# Mutations in a minibinder against Patellin-2

The target is the CRAL-TRIO domain of Arabidopsis thaliana Patellin-2.

Target sequence: EDLEGSEFEKLVFTHGVDKQGHVVIYSSYGEFQNKEIFSDKEKLSKFLKWRIQFQEKCVRSLDFSPEAKSSFVFVSDFRNAPGLGQRALWQFIKRAVKQFEDNYPEFVAKELFINVPWWYIPYYKTFGSIITSPRTRSKMVLSGPSKSAETIFKYVAPEVVPVKYGGLSKDSP

Starting binder sequence: SEEEFVDFLVRYVRWAQRRKDSPSPFFREFGGDPAAIARFRIRIHRLYPSSKDEEIVERVLERLR

All structures and outcomes here are computed predictions, untested by experiment.

1. Is Glu29Arg + Ile44Met + His45Ser bad news for binding? Prediction: No, it is good news, and this mutant becomes the current lead. In binder helix 3, Ile44 lies against target Glu56 and Asn103, while Met44 keeps only Asn103. Binder position 45 still grazes target Glu56 and Arg60, and position 29 makes no lasting contact. New hydrogen bonds may help, from binder Arg11 to the target's Asp63 backbone and binder Ser24 to target Glu106, but no single mutation can take the credit.

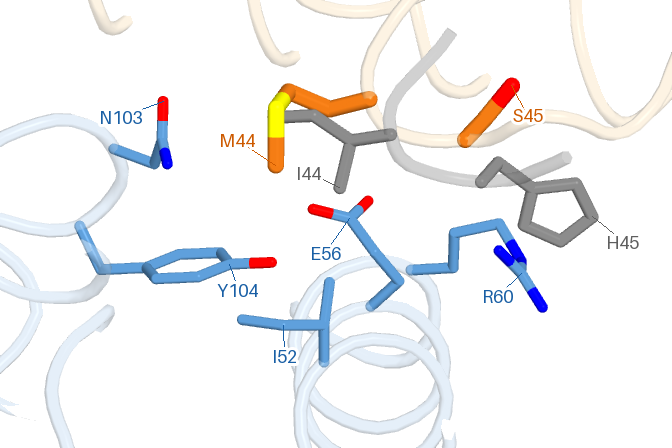
Ile44Met and His45Ser near target Glu56, Arg60 and Asn103, with old side chains gray, new ones orange and target residues blue. Dashes in these pictures mark polar contacts in a single prediction; the text follows the consensus of the predictions, so the two can differ.

2. Does Arg18Lys + Ser45Tyr retain less affinity than the current lead? Prediction: Yes, probably less, so the lead stays. Binder Tyr45 gains contact with target Arg60, but replacing Arg18 in helix 1 removes a hydrogen bond to the target's Phe64 backbone and contact with its Pro66. The shorter lysine may not reach that backbone.

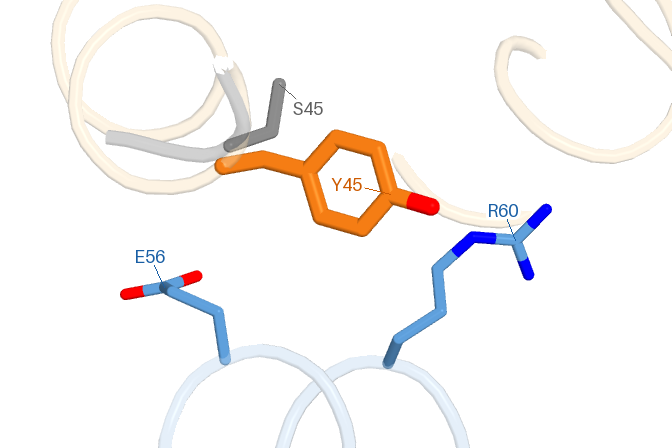
Ser45Tyr beside target Glu56 and Arg60.

3. Could Gln17Met strengthen binding? Prediction: Yes, it likely does, and the mutation is carried forward. Neither side chain at this helix 1 position steadily touches the target, and binder Ser24 loses its hydrogen bond to target Glu106. The contacts do not explain the gain.

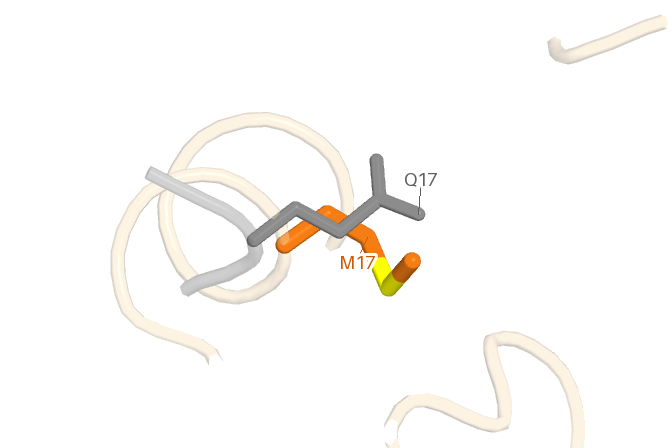
Gln17Met, with no target residue near enough to draw.

4. Is Trp15Asn deleterious to binding? Prediction: Yes, it is deleterious and is dropped. In binder helix 1, Trp15 rests against target Phe64, Ser70, Glu106 and Phe107 and hydrogen-bonds to that serine. Asparagine reaches only Phe64, which suggests that this broad, partly aromatic patch prefers a large ring.

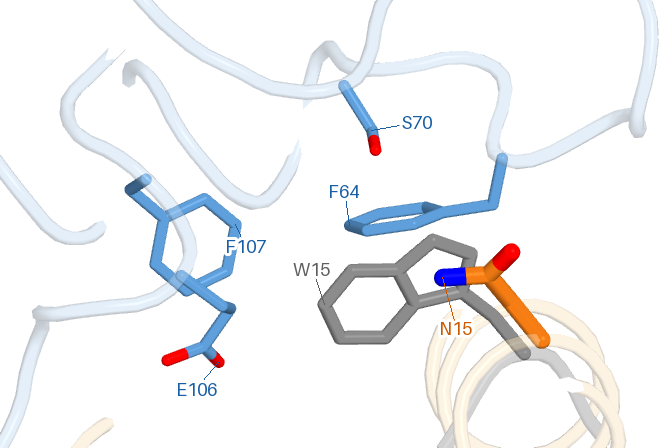
Trp15Asn among target Phe64, Ser70, Glu106 and Phe107.

5. Is it true that Arg28Lys + Ile37Tyr + Phe40His binds more poorly than the current lead? Prediction: Yes, it does, and the lead stands. In binder helix 3, His40 trades packing against target Asn103 for a hydrogen bond, and Tyr37 skims target Glu106. Position 28 stays out of contact. Binder Phe26 and Phe27 disengage from target Pro105 and Glu106, respectively, a possible cost that cannot be assigned to one mutation.

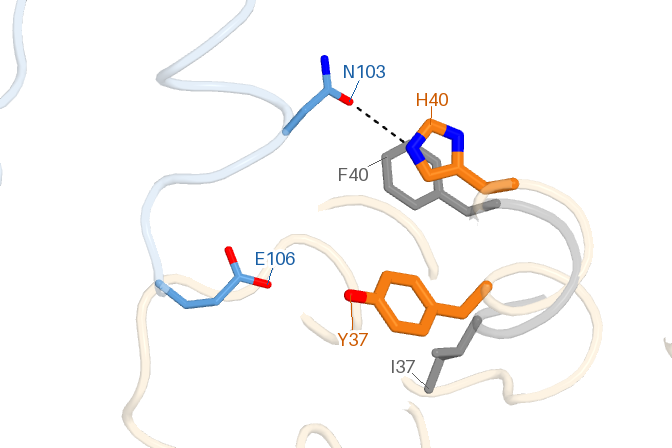
Phe40His and Ile37Tyr near target Asn103 and Glu106.

6. Would one anticipate weaker binding from Trp15Tyr + Phe26Met? Prediction: No, slightly better binding is anticipated, making this the current lead. Binder Tyr15 keeps a ring against target Phe64 and Ser70, though it gives up the serine hydrogen bond and target Glu106 and Phe107. Binder Tyr12 may compensate by touching and hydrogen-bonding to Glu106. In binder helix 2, Met26 preserves the contact with target Pro105.

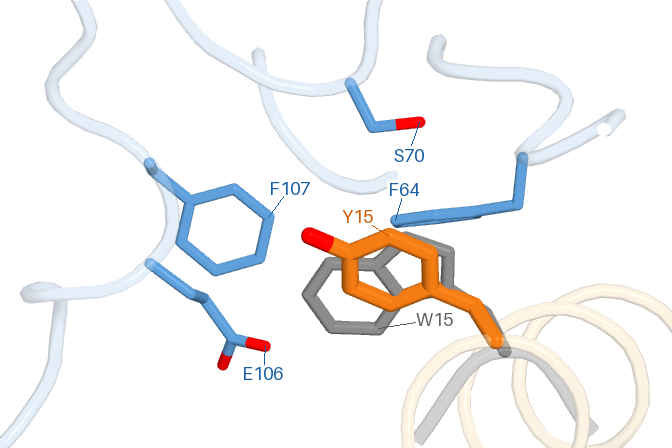
Trp15Tyr among target Phe64, Ser70, Glu106 and Phe107.

7. Is Tyr15Trp + Phe40His bad news for binding? Prediction: No, it brings a slight gain, and both mutations enter the lead. The restored binder Trp15 again reaches target Glu106 and Phe107. Binder His40 lies against target Asn103 as phenylalanine does, and its polar ring adds a hydrogen bond. Binder Arg41 also bonds to that asparagine's backbone. Either mutation could account for the gain.

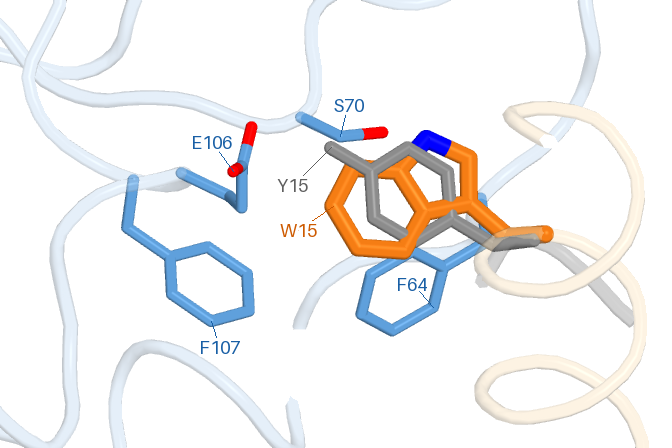
Tyr15Trp among target Phe64, Ser70, Glu106 and Phe107.

8. Does Met26Phe + Phe30Met retain less affinity than the current lead? Prediction: No, it retains about the same, and the lead is unchanged. Binder Met26 spans target Asn103, Pro105 and Glu106, whereas phenylalanine meets only Pro105. Position 30, also in helix 2, has no stable contact either way. A new hydrogen bond from binder Ser22 to target Glu106 may offset the lost packing.

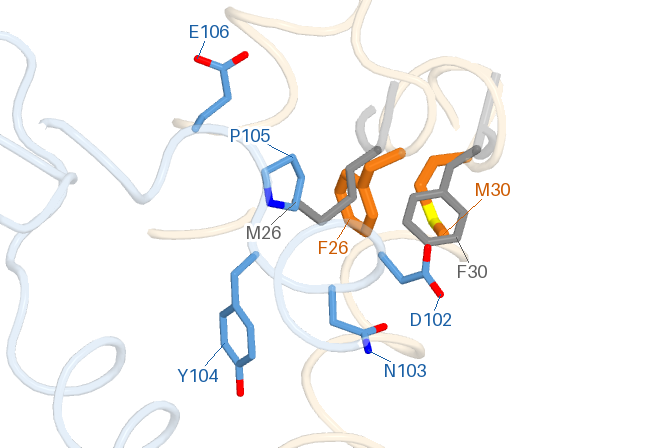
Met26Phe and Phe30Met with target Asp102 through Glu106.

9. Could Phe27Lys + Ile37Tyr boost binding? Prediction: No, it likely reduces binding and is set aside. In binder helix 2, Phe27 leans on target Glu106. Lysine makes no lasting contact despite its complementary charge, and binder position 37 has none before or after. Losing the ring's packing is a plausible cause.

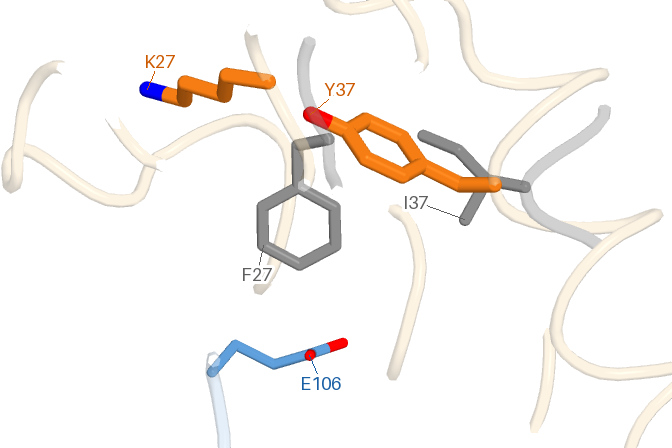
Phe27Lys and Ile37Tyr with target Glu106.

10. Is Arg11Phe + Ser24Gln deleterious to binding? Prediction: Yes, severely, so the lead stays. In binder helix 1, Arg11 hydrogen-bonds to the backbone of target Leu62 and Asp63 and rests on target Phe64. A phenylalanine side chain cannot donate such bonds and only brushes Phe64. In the binder's loop, Gln24 exchanges serine's hydrogen bond to target Glu106 for contact with target Pro105 and Arg135. Either loss could matter.

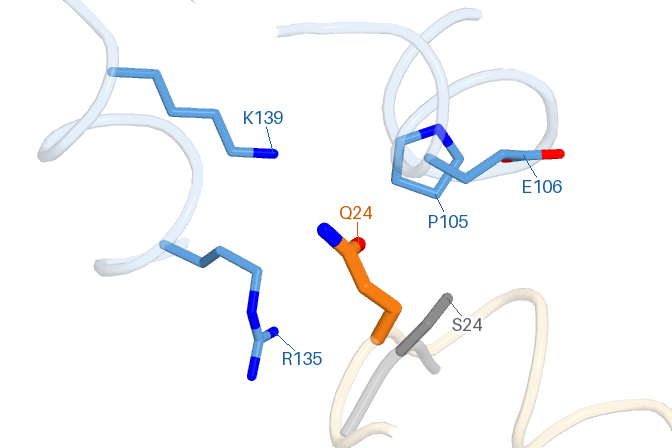
Ser24Gln near target Pro105, Glu106, Arg135 and Lys139.

11. Is it true that Trp15Met + Phe27Lys binds more poorly than the current lead? Prediction: Yes, far more poorly, and neither mutation is kept. Binder Met15 holds target Phe64 but loses Ser70, Glu106 and Phe107, while binder Lys27 again lacks steady contact. Removing both rings from around target Glu106 may explain the size of the drop.

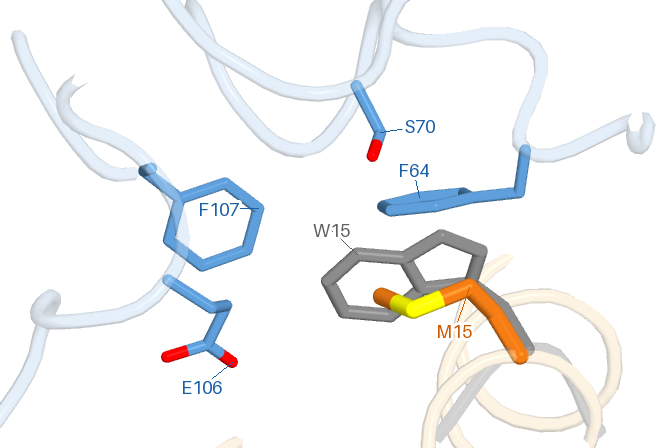
Trp15Met among target Phe64, Ser70, Glu106 and Phe107.

12. Would one anticipate weaker binding from Arg11Tyr + Phe27Lys? Prediction: Yes, much weaker, and the lead stands. Despite its hydroxyl, binder Tyr11 does not replace arginine's bonds to the target's Leu62 and Asp63 backbone, and it scarcely meets target Phe64. Binder Arg18 loses its backbone bond to Phe64, and position 27 loses target Glu106. The loosened target loop plausibly adds to the cost of removing the ring.

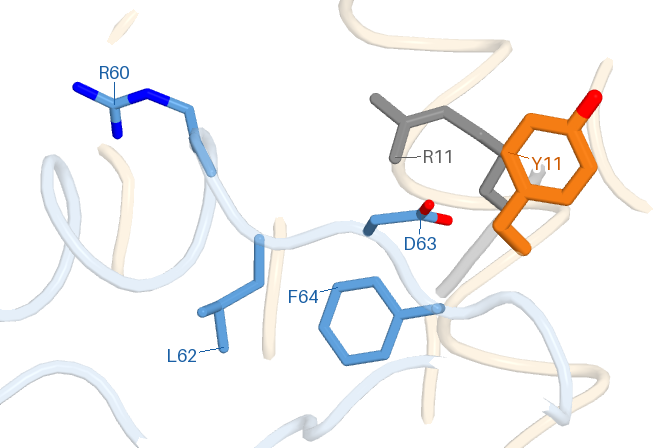
Arg11Tyr near target Arg60, Leu62, Asp63 and Phe64.

13. Is Phe27Thr + Met44Asn bad news for binding? Prediction: Yes, very bad news, and the mutant is discarded. In the current lead, Met44 lies against target Glu56, Asn103 and Tyr104, and its backbone bonds to target Gln53. Asparagine adds hydrogen bonds to Glu56 and Asn103 but loses Tyr104 and Gln53, while binder Thr27 loses target Glu106. The extra polar bonds apparently cannot make up for these losses.

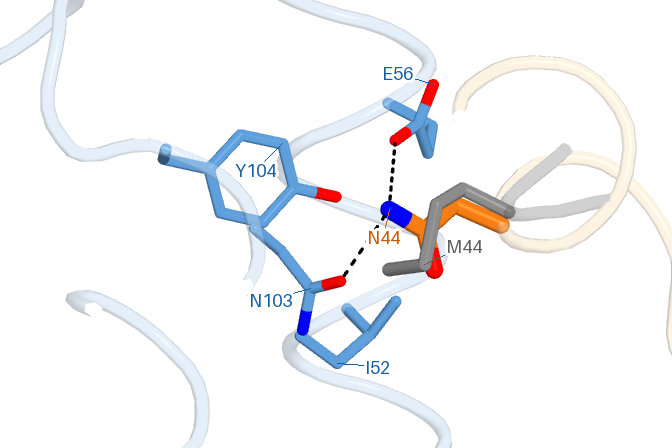
Met44Asn among target Ile52, Glu56, Asn103 and Tyr104.

14. Does Met26Phe + Phe30Met + Ile37Tyr retain less affinity than the current lead? Prediction: No, about the same, so the lead is kept. Binder Phe26 again touches only target Pro105, and positions 30 and 37 remain out of steady contact. This is mutant 8 plus Ile37Tyr, so that mutation appears neutral, which points to Phe27Lys as the liability in mutant 9.

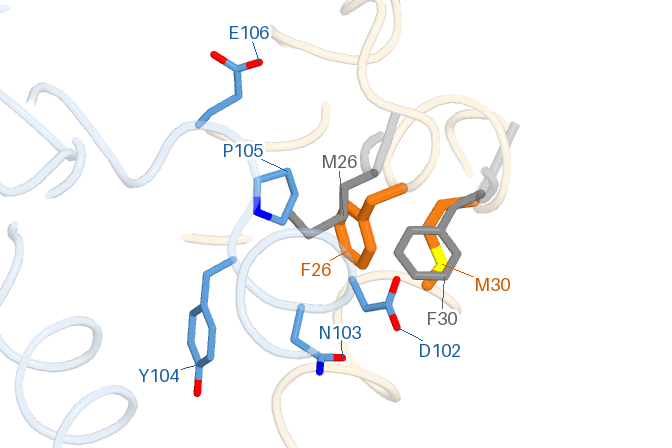
Met26Phe and Phe30Met with target Asp102 through Glu106.

15. Could Met26Phe alone boost binding? Prediction: No, binding likely stays level, and Met26 remains. Phenylalanine keeps target Pro105 and Glu106 but loses Asn103. Binder Ser22 gains a hydrogen bond to target Glu106 as binder Arg29 loses its bond to the target's Asp102 backbone. Either hydrophobic side chain seems adequate to cover the proline.

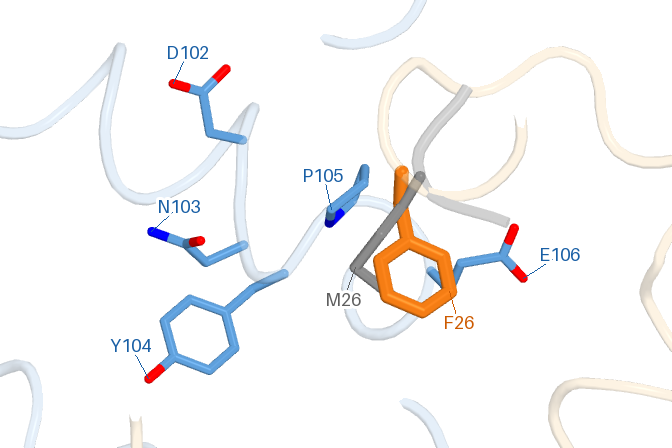
Met26Phe with target Asp102 through Glu106.

The best design overall is mutant 7, which differs from the start by Gln17Met + Phe26Met + Glu29Arg + Phe40His + Ile44Met + His45Ser. It is predicted to bind far better than the starting binder, with moderate confidence in the modelled interface.

Final binder sequence: SEEEFVDFLVRYVRWAMRRKDSPSPMFRRFGGDPAAIARHRIRMSRLYPSSKDEEIVERVLERLR

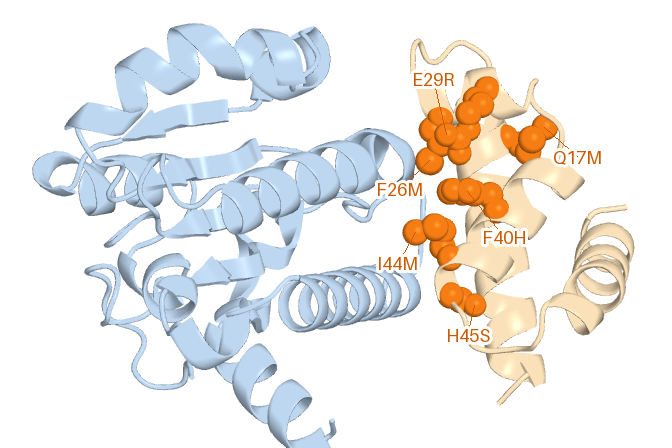
The final complex, with the target pale blue, the binder pale orange and side chains that differ from the start as orange spheres.

For this target, the predictions favor a binder that holds both the loop around target Phe64 and the helical stretch from Asn103 to Phe107. On the binder, that means arginine at 11, and probably 18, to hydrogen-bond to the loop's backbone, a large aromatic ring at 15, and phenylalanine at 27 against target Glu106. Binder position 26 accepts methionine or phenylalanine. Met44 and His40 appear to suit the surface around target Asn103, though neither is tried alone, and binder Met17 helps without steady contact. Binder Phe5, Phe8 and Tyr12 add packing and Arg41 forms a salt bridge with target Glu56, but these are never varied.

The predictions disfavor asparagine at binder position 15 and combinations carrying aromatics at 11, methionine at 15, lysine or threonine at 27, or asparagine at 44. They suggest keeping bulky side chains that pack well, even where the target surface is polar.